Q: The target is a penicillin-binding C-terminal domain-containing protein from Nitrospirota.

Target sequence: MKKLFLTLTIILSMTGTVFAGPERVTLITEDEGAMKDAPPGLYDVGRVLNTGPEIKIISPEIADEYHPPVDINIVFEPTDDAKVDMSKFKVEYIKIMSLDITDRFLQYTTKDGIRIKNADFPRGKHKLKVTIGDDHGGITEEIFTVKLL

Starting minibinder: SELEEIEREIVEEMRAILELFRRRRAAGLPPPKRISMPEPVRERFPGVYRPDDSPEEQERRMEEYLARQ

Here is the predicted structure of the unmutated complex.
Amino acid sequence: MKKLFLTLTIILSMTGTVFAGPERVTLITEDEGAMKDAPPGLYDVGRVLNTGPEIKIISPEIADEYHPPVDINIVFEPTDDAKVDMSKFKVEYIKIMSLDITDRFLQYTTKDGIRIKNADFPRGKHKLKVTIGDDHGGITEEIFTVKLL
Amino acid sequence: SELEEIEREIVEEMRAILELFRRRRAAGLPPPKRISMPEPVRERFPGVYRPDDSPEEQERRMEEYLARQ
Repeated sequence: MKKLFLTLTIILSMTGTVFAGPERVTLITEDEGAMKDAPPGLYDVGRVLNTGPEIKIISPEIADEYHPPVDINIVFEPTDDAKVDMSKFKVEYIKIMSLDITDRFLQYTTKDGIRIKNADFPRGKHKLKVTIGDDHGGITEEIFTVKLL
Repeated sequence: SELEEIEREIVEEMRAILELFRRRRAAGLPPPKRISMPEPVRERFPGVYRPDDSPEEQERRMEEYLARQ
């Protein structure tokens, strides 16, 4: 009885599913983070008036310092009867020459917003520009900065 | 001037980006990303930035621009 019970316990332990820890989502590579930064104010000059869906950055909150990984929660709120137009969705990594990194975000993005668990960034300060539109011709752009320690 | 310094930095960055893309292709990594140029300086780099270009077209235009330098 006791030997049979011990054998059964060992078998149950060995048949468990291997649990991998939560996967990190690499949004910015180290070689991309090392690209030359934009001078202050360079990308502020071309900004259009925001006439599209509101972009609300829920996390990471404004300008706080973070340890990776970071959760990203961004909400798109269209006005009135307008509907979010995902064909206008774009994310750019802001450097002296910016990179379009929209494809890294698409699987985490819907008409409701962007939701990424365990986003990974290299150390330092990173600026991203998020663009979204609606079916009434509205366009909204928001720049947010995340600092990683 | 400040604008002239930014223009020189952009030319240097074009070279660095093309080298990065070349290394990625040699390693079998994803295709080049579409780039953007800061709006204040786009007029100074005619034929480099076009809004409808594919990443491959943008890479070619940067190469052509640098070849004329």

A: Every structure and binding outcome here is a prediction, with no measurement behind it.

Q: Is K33Q a gain-of-affinity substitution?

A: Yes, predicted affinity improves, and Q33 is carried forward. In the binder's loop, K33 forms a salt bridge with target D103, whereas glutamine only grazes target D100. The contacts don't explain the gain, though removing a positive charge near target R104 may help.

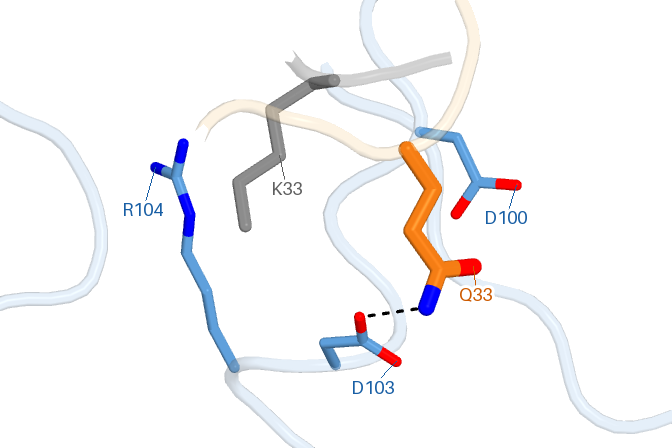
K33Q beside target D100, D103 and R104, with the old side chain gray, the new one orange and target residues blue. Throughout, dashed lines are the polar contacts of just the one model drawn; only those that persist from model to model count as bonds in the text.

Q: Does I17R with M37F give better affinity than the running best has?

A: Yes, far better predicted affinity, and both are kept. In the first helix, I17 rests against target M35 and M97, while arginine finds no lasting partner. At loop position 37, phenylalanine retains the contact with target M97, and aromatic rings generally suit methionine. Binder Q33 gains a hydrogen bond to target D100's backbone, and binder R24 no longer crowds the like-charged target R104. Neither substitution can be credited alone.

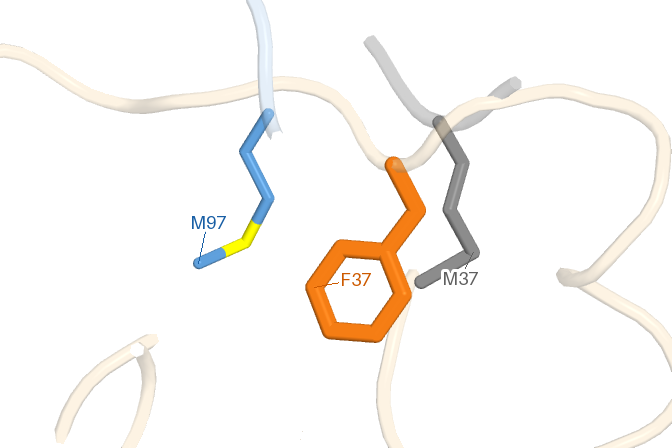
M37F beside target M97.

Q: How does the E13D variant compare with the running best?

A: It falls short in predicted affinity. From the first helix, E13 lies against target M35, I96 and M97 and hydrogen-bonds to target K36's backbone. Aspartate keeps only I96 and M97. It has the same charge but is one carbon shorter, so reach probably matters.

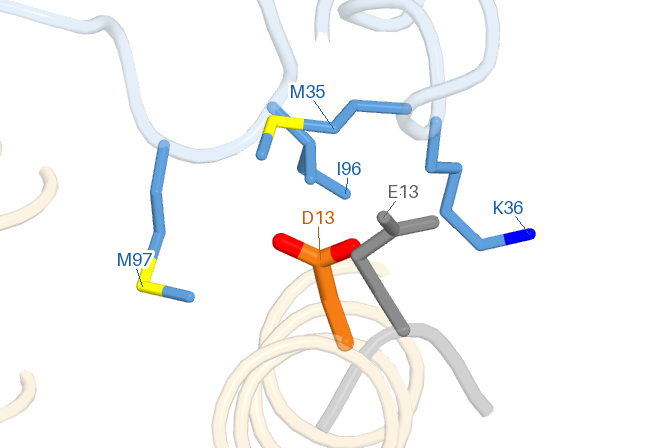
E13D with target M35, K36, I96 and M97.

Q: In which direction does E12A push binding?

A: Sharply downward, as modelled. E12, in the first helix, forms a salt bridge with target K36. Alanine makes no stable contact, and binder E13 also loses its bond to K36's backbone. This suggests the lysine is an anchor that needs an acidic partner.

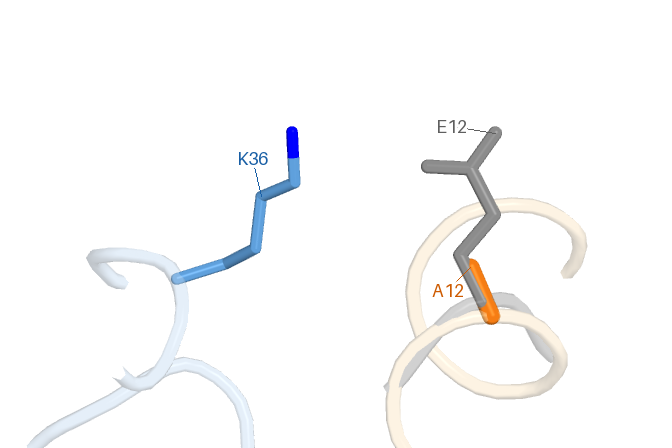
E12A beside target K36.

Q: Suppose someone swapped in I6E and S36R. Would that be an upgrade?

A: No, a large predicted downgrade, with no reliable bound arrangement. Helix residue I6 had covered target P39 and L42, a nonpolar patch likely to disfavor glutamate. Loop residue S36 had paired backbone to backbone with target S98, where arginine may be too bulky. Either change could be responsible.

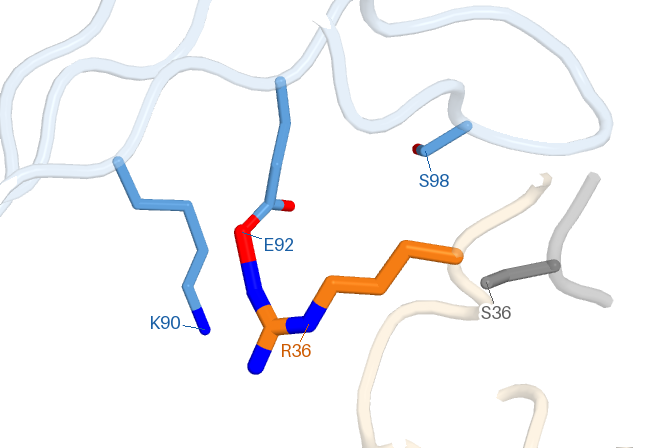
S36R with target K90, E92 and S98.

Q: Does the L20V variant retain less affinity than the running best?

A: Yes, it is predicted to retain less. Both side chains touch target D31 from the first helix, so the contacts leave this unexplained. Valine's lower preference for helices is one possible cause.

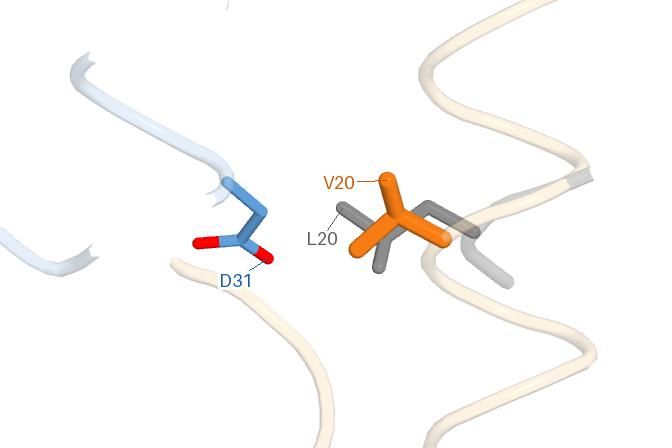
L20V beside target D31.

Q: Is I35V a gain-of-affinity substitution?

A: Yes, computed affinity improves, and V35 joins the running best. Either side chain nestles against target M97 and L99. Binder Q33 now also reaches L99, while binder E9 leaves target I96. The smaller hydrophobic residue may let the loop settle more comfortably.

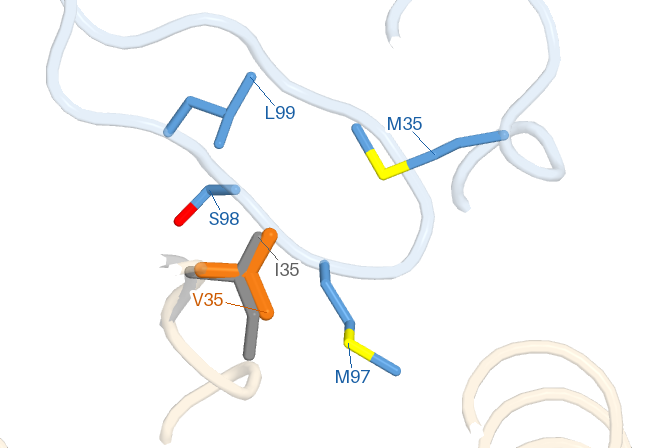
I35V with target M35, M97, S98 and L99.

Q: Do I6T, I10R, E12Y and P38H together give better affinity?

A: No, far poorer predicted affinity, and the binder docks differently. Helix positions 6 and 10 lose their hydrophobic contacts with target P39, L42 and I96. Position 12 moves from the edge of target K36 to K83, and loop position 38 leaves target L42 and Y43 to brush Y108. Stripping several nonpolar contacts at once plausibly unseats the binder.

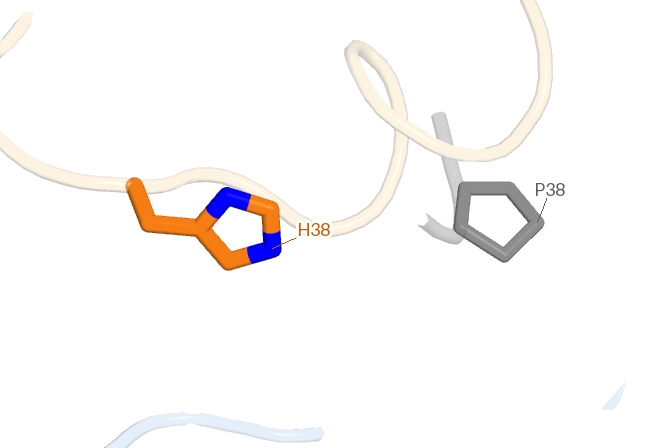
P38H, with the old binder laid onto the new pose and no target residue near enough to draw.

Q: How does the variant with I6E, R17Y, V35I and P38S compare with the running best?

A: It falls far short in the prediction, and no dependable pose emerges. Binder I6 and P38 had covered target P39, L42 and Y43, V35 had met target M97 and L99, and R17 had skimmed M97. Both variants containing I6E lack a clear pose, which casts suspicion on it, but neither isolates it.

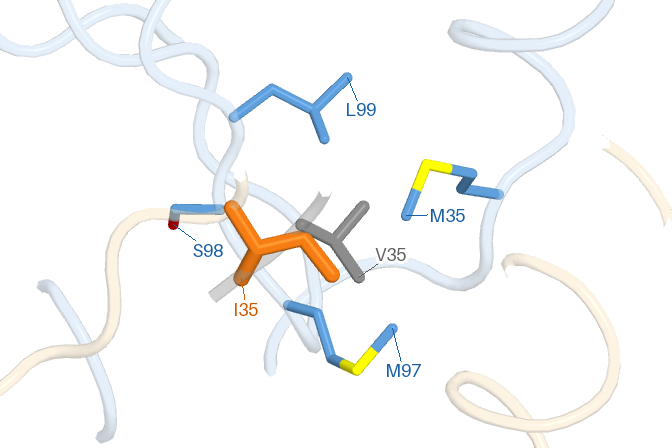
V35I with target M35, M97, S98 and L99.

Q: In which direction do V35Q and F37L push binding?

A: Steeply downward, by prediction. Both loop positions still touch target M97, and glutamine keeps target L99 while adding a hydrogen bond to M97's backbone. The contacts alone don't account for the drop. Burying a polar amide, losing the aromatic ring, or both may cost more than that bond returns.

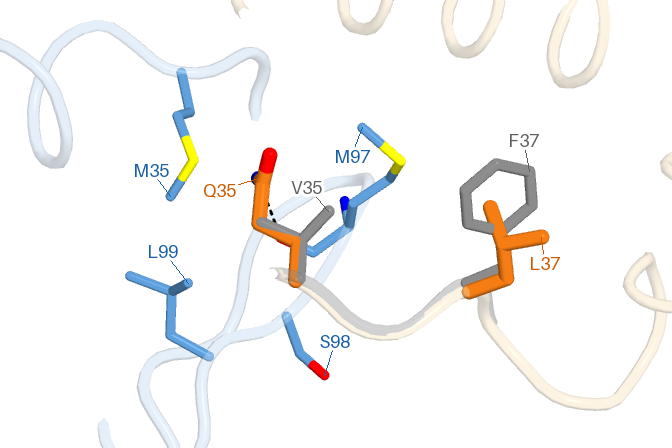
V35Q and F37L with target M35, M97, S98 and L99.

Q: Suppose someone swapped in R22E, Q33P, P38S and M62I. Would that be an upgrade?

A: Yes, a predicted upgrade, and all four are carried forward. Proline at 33 gives up hydrogen bonds to target D100 and R104 but sits against L99, I101 and R104, and may stiffen the loop. Serine at 38 trades contact with target L42 and Y43 for a hydrogen bond to target E92. Binder E9 also gains a salt bridge with target K36. Helix positions 22 and 62 have no lasting target contact before or after. The gain belongs to the set.

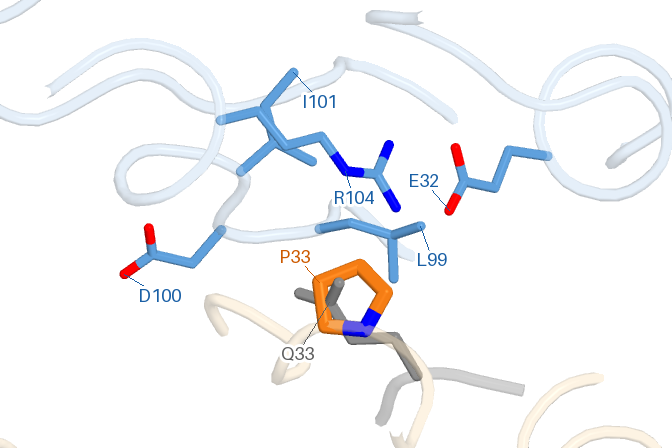
Q33P with target E32, L99, D100, I101 and R104.

Q: Does the R17Q variant retain less affinity than the running best?

A: Yes, much less is predicted. R17 now leans on target M97, and glutamine does too. Along the same helix, however, binder I6 loses target L42, E9 loses I96 and I10 loses M97. Arginine's length or charge may help seat the helix.

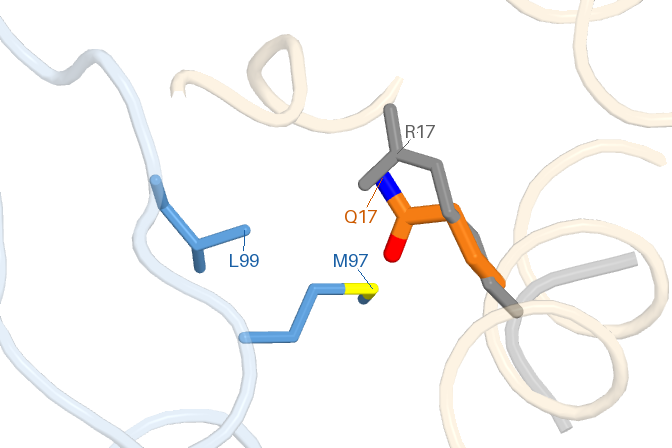
R17Q with target M97 and L99.

Q: Is E39V a gain-of-affinity substitution?

A: No, it greatly reduces predicted affinity. Binder E39 only brushes target L42 and Y43, and valine makes no persistent contact. Binder S36 loses a hydrogen bond to target S98's backbone, and I6 loses target L42. The effect is probably indirect, perhaps through the loop's shape.

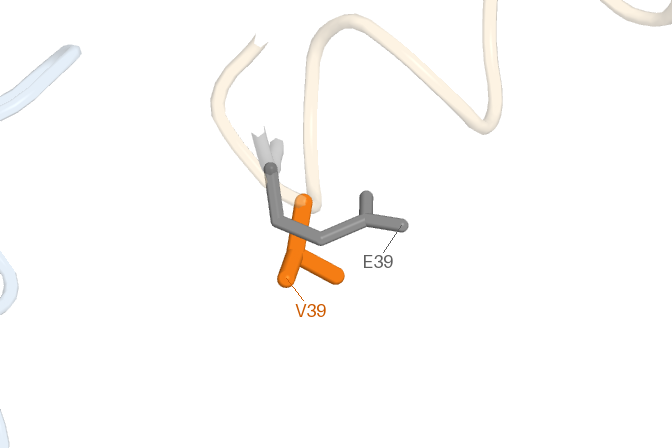
E39V, with no target residue near enough to draw.

Q: Does E2D give better affinity than the running best has?

A: No, predicted affinity is about equal, so E2 stays. At the start of the first helix it just grazes target P39, and aspartate's loss of that contact appears to matter little.

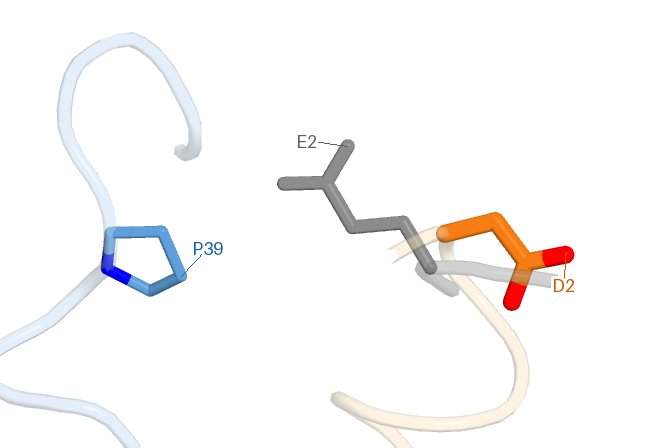
E2D beside target P39.

Q: How does the variant with E9L and S36R compare with the running best?

A: It falls far short in modelled affinity, and the pose shifts. Leucine at 9 still touches target K36 and I96 but cannot form the salt bridge. Binder S36 hydrogen-bonds to target E92 and S98, whereas arginine pairs with target D100's backbone instead, and binder P33 loses target L99 and I101. The loop seems to slip out of register, though the substitutions' effects can't be separated.

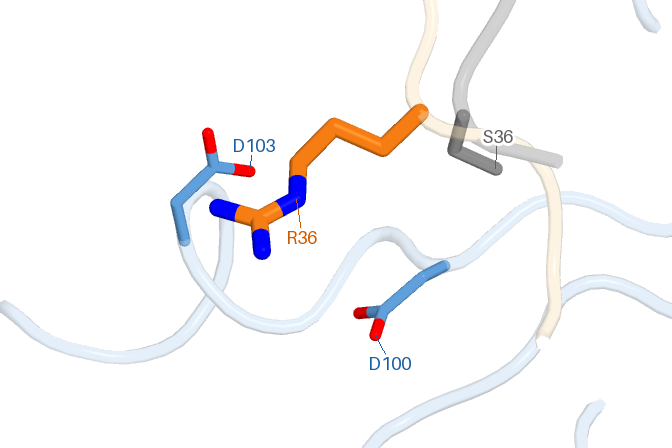
S36R with target D100 and D103, the old binder laid onto the new pose.

Q: In which direction do R17M and E39A push binding?

A: Downward, in the prediction. Methionine at 17 keeps target M97 and adds target M35, while alanine at 39 loses the light touch on target L42 and Y43. Binder S38 loses its bond to target E92, and the salt bridge to target K36 passes from binder E9 to E12. Either substitution could be the cause.

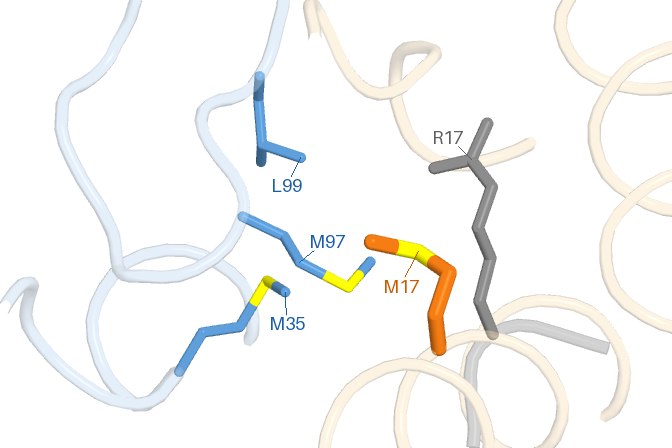
R17M with target M35, M97 and L99.

Q: Which design is best overall?

A: The one carrying I17R, R22E, K33P, I35V, M37F, P38S and M62I, predicted to bind far better than the start.

Its sequence: SELEEIEREIVEEMRARLELFERRRAAGLPPPPRVSFSEPVRERFPGVYRPDDSPEEQERRIEEYLARQ

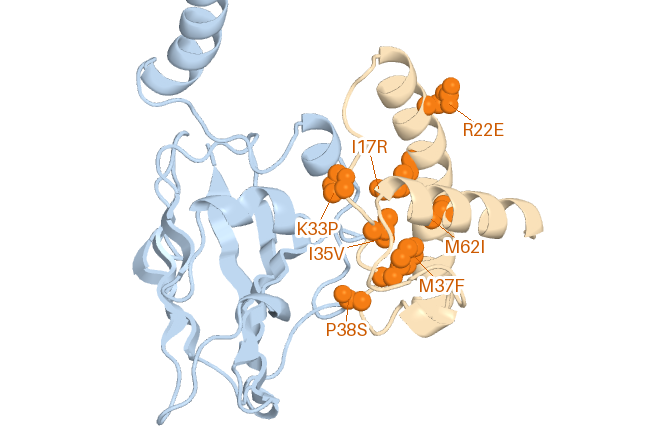
The final complex, with the target pale blue, the binder pale orange and side chains that differ from the start as orange spheres.

Q: What does this target want from a binder?

A: The predictions favor a helix and a loop closing around target I96 and M97. On the helix, they favor hydrophobic I6 and I10 against target P39, L42, I96 and M97, glutamate's reach at 13, arginine at 17 and leucine at 20. Target K36 appears to want an acidic partner, supplied by binder E9 or E12.

In the loop, the favored design sets P33 against target L99, I101 and R104, pairs R34 with target D100, and places a small hydrophobic V35 on target M97, with aromatic F37 nearby. Its S36 bonds to target S98 and E92, S38 also bonds to E92, and P40 and V41 cover target L42 and Y43.

The predictions argue against shortening binder E13, trimming E12 to alanine, or making L20V, R17Q or E39V. Polar residues at 6, 10 or 35 and arginine at 36 also look unfavorable, though that evidence comes only from combined substitutions.